# Mutating a nanobody against a lipoyl-binding domain protein

The target is a lipoyl-binding domain-containing protein from an Actinomycetes bacterium.

Target sequence: MASLIEHGEDLLVPERMIVAPGVGVFRTIGLNENSKLEAGQTVGMLDGPGTSVPIVSPFSGNLTSIIVEDGERLREGQPVAWLRVN

Starting nanobody, numbered sequentially along the chain: QVQLQESGGGLVQAGGSLRLSCAASGSTYRIAKMGWYRQAPGKEREFVAGIYRSGRTNYADSVKGRFTISRDNDTVYLQMNSLKPEDTAVYYCAAAPFVKAKKEEQFSYWGQGTQVTVSS

Co-folded model of the target and the binder:
Amino acid sequence: MASLIEHGEDLLVPERMIVAPGVGVFRTIGLNENSKLEAGQTVGMLDGPGTSVPIVSPFSGNLTSIIVEDGERLREGQPVAWLRVN
Amino acid sequence: QVQLQESGGGLVQAGGSLRLSCAASGSTYRIAKMGWYRQAPGKEREFVAGIYRSGRTNYADSVKGRFTISRDNDTVYLQMNSLKPEDTAVYYCAAAPFVKAKKEEQFSYWGQGTQVTVSS
């Protein structure tokens, strides 16, 4: 929140962080800049031994970044993406 | 909402070295990848080097072994060694909020550029 203040582009727009729900390997599903998401919508997959768990957005809004690579090993709570909420 | 400021350009003799810096400010938490592009007069802008938030790097074939990209928080550096006249160009810092699945990278934020001139 605090880092969103005044730079002429996105004044006072609340952004929320989407995090990995556990340990695993990130798999992209091809989302783009400003993709509109509904709460509960999948933003990527987290692959583990014999498992594939969706990383979901808990909020509705527009996707503003995905900061992890396809194939990157993630830890629980690791930031994955940012969302501009409505 | 991301601003990029390059520094470190200048005139250097062939065989010499320069170190470019790019300081990012603003909403830097959304940056997934930073990199350097260059454009010589009359030529297309070309990729030079990139660095991901993970620390993984990649380089154009023309600079491998001579240039090294590195990152310290929101500042990215390009160490350019064994410079050649053909390295003369305006060097641009760039940042992307998305890591693409394909090789093609689309950078949304760009600096003003810094001139590098390599003389014999």

All structures and binding outcomes here are computational predictions, and none has been measured.

## 1. F98->L

F98, in the nanobody's CDR3, lies against target residues N32, E33 and L63 through I66. With leucine there, the mutant scores far below the starting design, and the model cannot place it reliably. Leucine keeps the hydrophobic character but probably cannot cover the same surface as the flat ring.

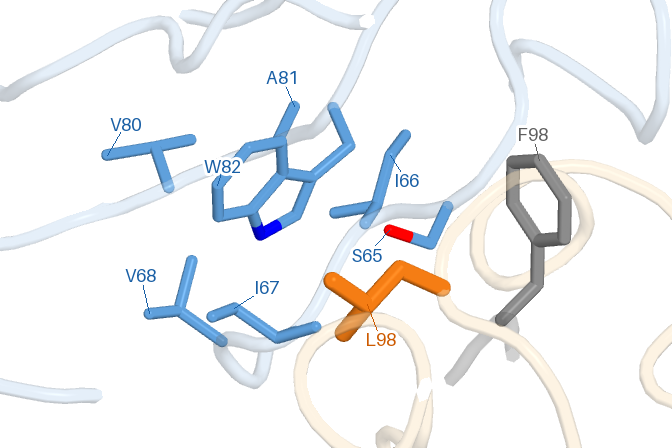
F98->L overlaid on the earlier pose, with the old side chain gray, the new one orange and target residues, including S65, I66 and W82, blue. Throughout, dashed lines are the polar contacts of just the one model drawn; some don't hold up in repeat predictions, and the text doesn't count them.

## 2. Y52->E

Y52 in CDR2 rests against the target's E69. Glutamate here is predicted to be very damaging, and no dependable binding mode emerges. Losing the ring's packing is a likely cause, perhaps compounded by putting one carboxylate beside another.

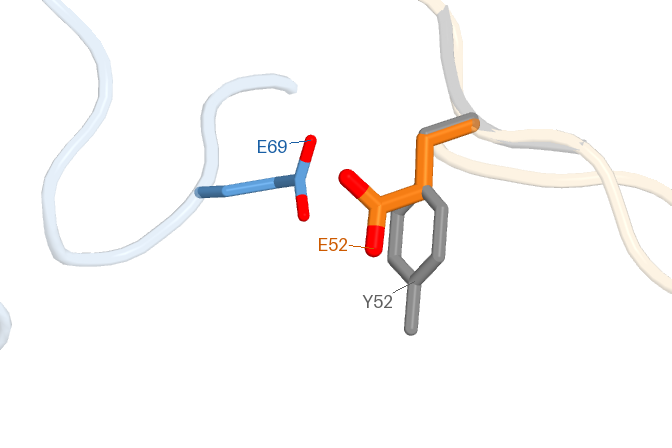
Y52->E overlaid on the earlier pose, beside target E69.

## 3. G26->T

G26 in CDR1 makes no lasting contact with the target. The threonine mutant is less likely to bind, by the model, and its placement is uncertain. Contacts do not explain this, though the loop may need a backbone conformation that glycine adopts more easily.

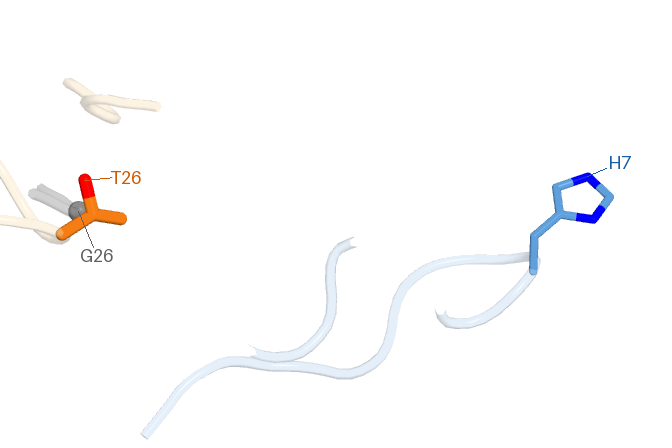
G26->T, shown with target H7.

## 4. Y52->R + N58->K

Two CDR2 residues become basic: Y52, which leans on target E69, and N58, which has no steady partner. Predicted affinity is lower, and the complex is poorly defined. Positive charge near a glutamate apparently cannot replace the ring, although either mutation could be responsible.

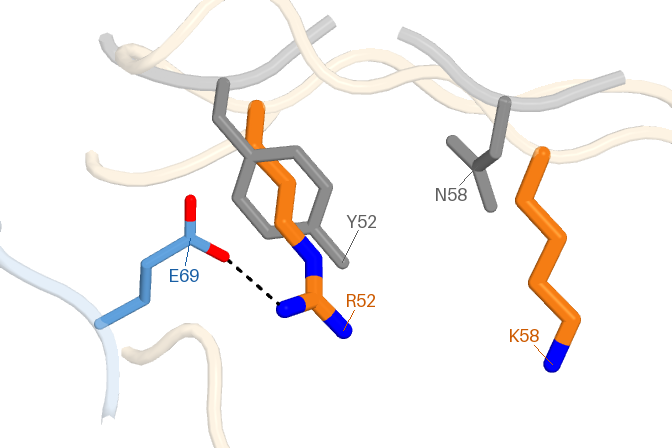
Y52->R + N58->K, shown with target E69.

## 5. R56->Y + V99->M

Both original residues meet target E69, R56 from CDR2 through a salt bridge and V99 from CDR3 through packing. This mutant scores far below the starting design and finds no settled orientation. Tyrosine cannot form the ion pair, and the longer methionine may crowd the site, but their effects cannot be separated.

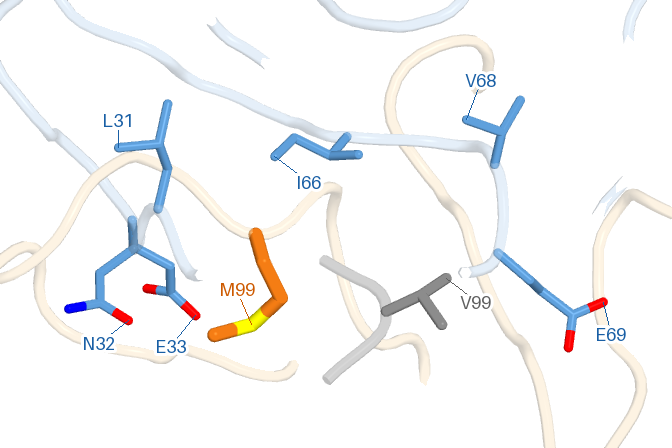
V99->M overlaid on the earlier pose, with target residues including I66, V68 and E69.

## 6. R30->N

R30 in CDR1 forms a salt bridge with target E15. With asparagine, predicted affinity is much lower, and there is no trustworthy complex to inspect. A short, neutral amide presumably lacks both the reach and the charge to hold that glutamate.

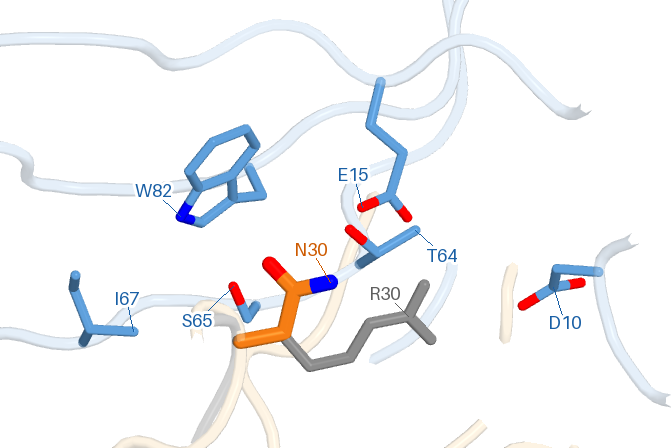
R30->N overlaid on the earlier pose, with target residues including E15, T64 and W82.

## 7. R30->I + S108->E

Isoleucine replaces the arginine that pairs with target E15, while glutamate replaces S108, a CDR3 residue that grazes target E33. The pair is predicted to be severely damaging, leaving the docking unresolved. Loss of the salt bridge would fit the asparagine result, and repulsion from E33 might add to it.

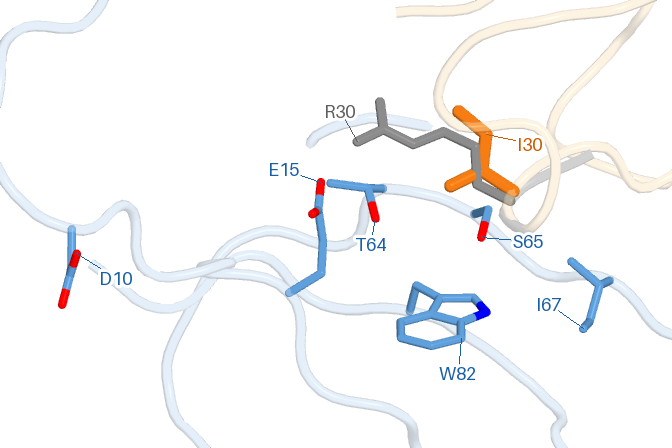
R30->I, with target residues including E15, I67 and W82.

## 8. F98->V

Valine takes the place of the CDR3 ring that spans target N32, E33 and L63 through I66. By the model, this mutant is far less likely to bind. Its contacts cannot be assigned, but as with leucine, a smaller aliphatic group probably leaves much of the patch uncovered.

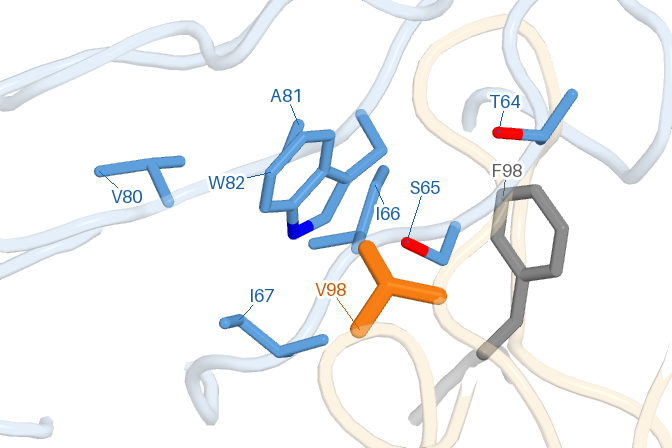
F98->V overlaid on the earlier pose, with target residues including T64, S65 and I66.

## 9. F98->W

The same phenylalanine, seated between the target's N32 and E33 loop and its L63 to I66 strand, becomes tryptophan. The mutant scores below the starting design, though by less than the aliphatic replacements. Its position is again uncertain. An aromatic face may preserve some packing, with the indole too bulky to fit well.

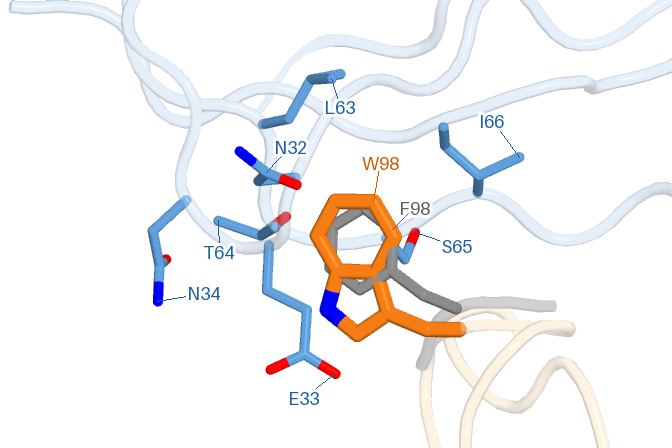
F98->W, with target residues including N32, E33, L63 and I66.

## 10. F98->Y

Tyrosine adds just a hydroxyl to the nanobody ring lying across that loop and strand. Predicted affinity is lower, with no well-defined complex. The hydroxyl may be cramped or buried without a partner, and the substitutions together suggest a site closely matched to phenylalanine.

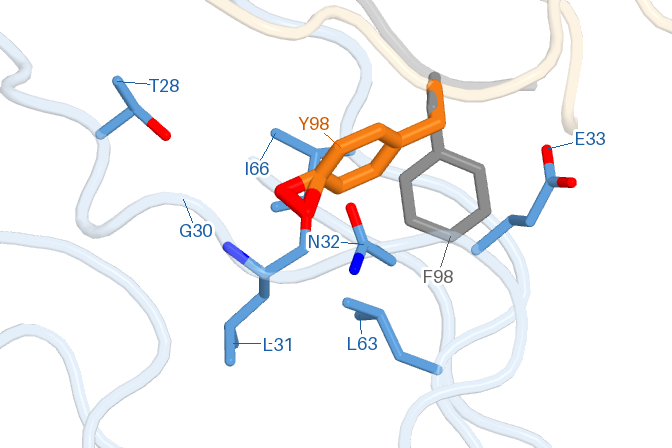
F98->Y, with target residues including L31, N32, E33 and L63.

## 11. P97->L

The starting nanobody is still the best design so far. Its P97, in CDR3, touches target S65 and shares a backbone hydrogen bond with target I66. Leucine is predicted to be advantageous and is carried forward.

L97 keeps both interactions, and the nanobody's R30 now also lies against target W82. Since the local contacts are unchanged, the reason is unclear, though releasing proline's backbone constraint may let the loops settle more comfortably.

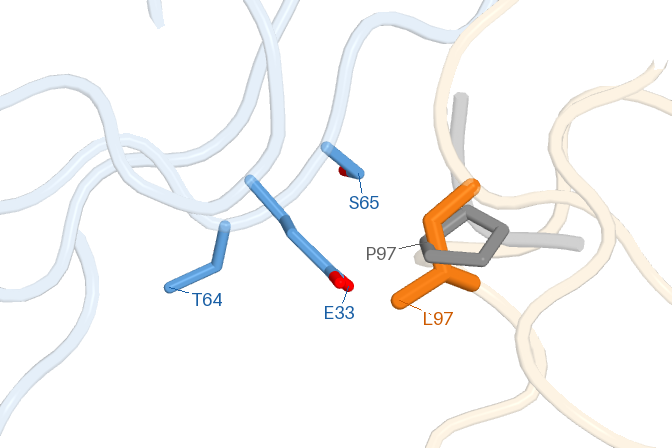
P97->L, with target E33, T64 and S65.

## 12. R30->Q

In the L97 design, the nanobody's R30 rests on target W82, close to the like charge of target R84. The glutamine mutant scores below the best design so far. Q30 retains the W82 contact and hydrogen-bonds to target E15 and T64, so neutral hydrogen bonds seem an incomplete substitute for a positive charge near E15.

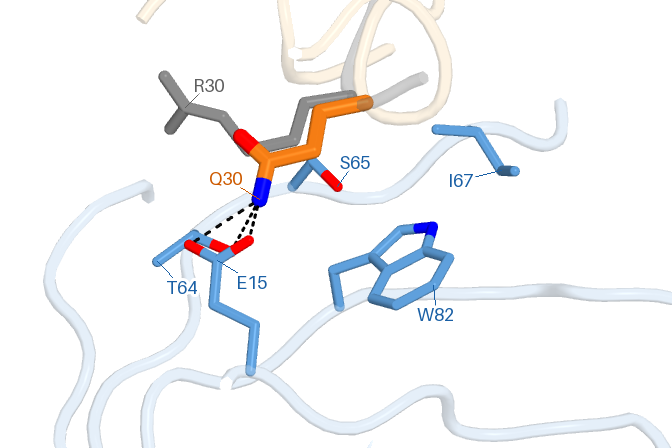
R30->Q, with target residues including E15, T64 and W82.

## 13. Y52->V

Valine replaces the CDR2 tyrosine that covers target E69. The model makes this mutant less likely to bind than the best design so far. V52 only brushes the glutamate, which suggests that a hydrophobic group is insufficient without the ring's reach and breadth.

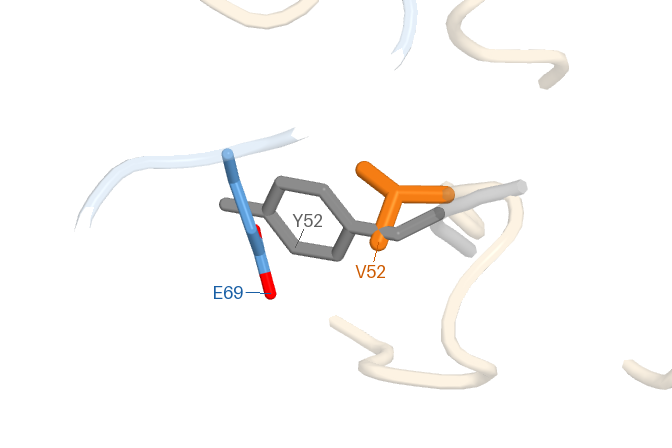
Y52->V, beside target E69.

## 14. Y29->F + Y52->N

Y29 in CDR1 hydrogen-bonds to target E15 and contacts target W82, while Y52 in CDR2 meets target E69. Changing both gives much lower predicted affinity and no reliable arrangement of the chains. Phenylalanine lacks the hydrogen-bonding hydroxyl, and asparagine lacks the ring. The other position 52 mutants make the ring a plausible cause, leaving the hydroxyl's share unknown.

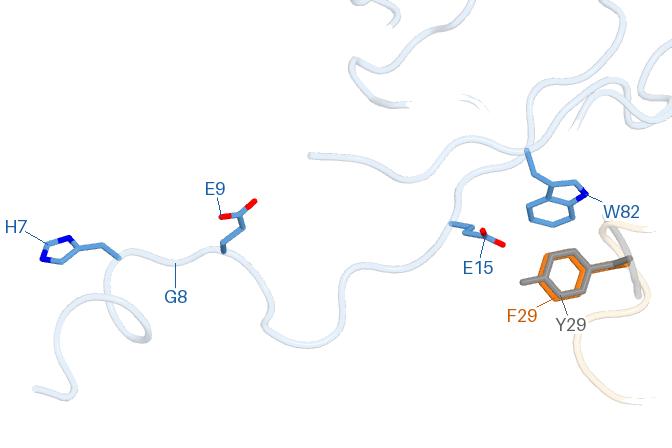
Y29->F, with target residues including E15 and W82.

## 15. R30->K + K103->R

R30 in CDR1 sits against target W82 and near target R84, whereas K103 in CDR3 has no persistent target contact. This mutant scores above the best design so far, and both mutations are kept.

K30 lies against W82 and E15 of the target and forms a salt bridge with the latter, while the nanobody's Y29 loses its hydrogen bond to E15. R103 finds no steady partner. Better placement of the charge at position 30 is the likelier explanation, but neither mutation is tested alone.

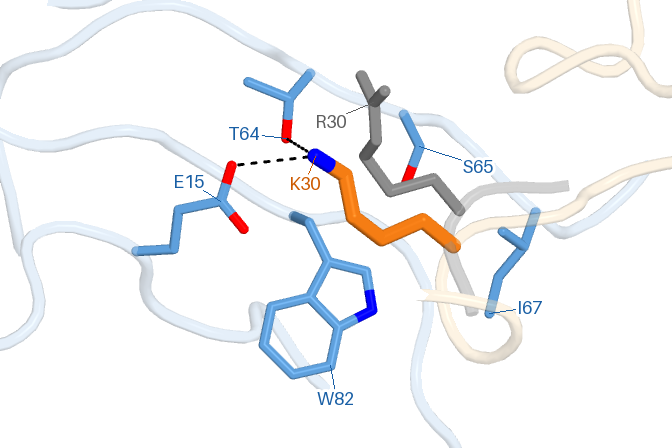
R30->K, with target residues including E15, S65 and W82.

## 16. A32->F

The methyl group of A32 in CDR1 meets target I67. Phenylalanine is predicted to be highly damaging relative to the best design so far, so alanine stays. The model gives no convincing complex, probably because the surfaces are too close here to admit a ring.

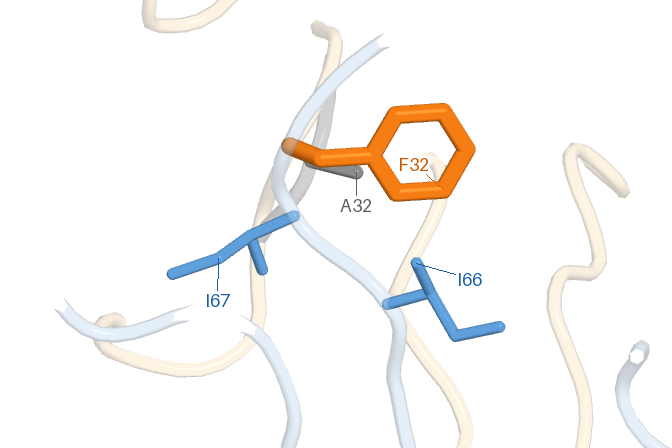
A32->F overlaid on the earlier pose, with target I66 and I67.

## 17. K100->T

K100 in CDR3 makes only glancing contact with target G30 and L31. With threonine, predicted affinity is higher than for the best design so far, and the mutation is retained.

T100 has no regular contact with the target, but the nanobody's R56 adds packing against target E69. Removing a long, charged side chain from the rim may ease the fit, although the contacts at position 100 do not explain the gain.

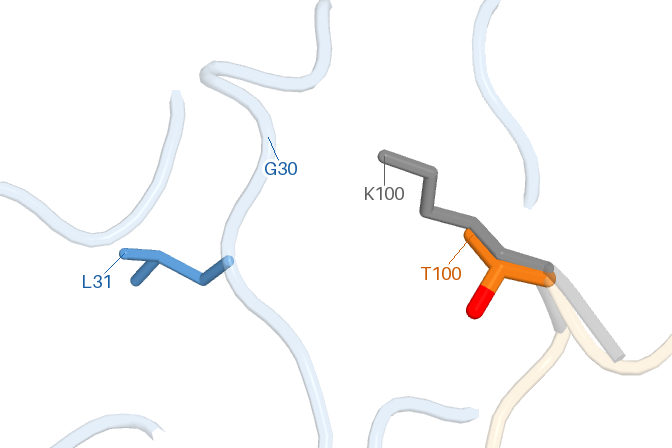
K100->T, with target G30 and L31.

## The resulting design and what the target wants

The best design overall carries R30->K + P97->L + K100->T + K103->R. It scores far above the starting nanobody, and its interface is predicted with confidence.

Final sequence: QVQLQESGGGLVQAGGSLRLSCAASGSTYKIAKMGWYRQAPGKEREFVAGIYRSGRTNYADSVKGRFTISRDNDTVYLQMNSLKPEDTAVYYCAAALFVTAKREEQFSYWGQGTQVTVSS

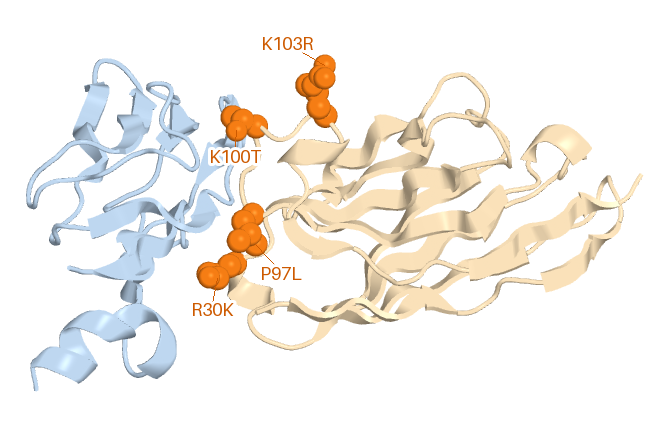
The whole final complex, with the target pale blue, the nanobody pale orange and side chains that differ from the start as orange spheres.

The predictions favor a binder that lays CDR3 along the target's L63 to I66 strand. In the final model, the nanobody's L97 and V99 both make backbone hydrogen bonds with target I66, and V99 also contacts target I66 through E69. Leucine is preferred to proline at binder position 97. Position 98 calls for phenylalanine, since larger aromatics fare worse and smaller aliphatics much worse. At position 100, threonine is favored over lysine.

Two target glutamates anchor the other loops. Near target E15 and W82, the models favor a long, positive side chain at binder position 30, lysine in the best design, with the nanobody's Y29 also against W82. Target E69 is held by CDR2 through the ring of Y52, a hydrogen bond from S54 and a salt bridge from R56, although only Y52 is tested on its own. Target I67 meets the nanobody's R53 and its small A32.

The predictions argue against neutral residues at binder position 30, bulk at 32, replacing the rings at 52 or 98, and trading G26 for threonine.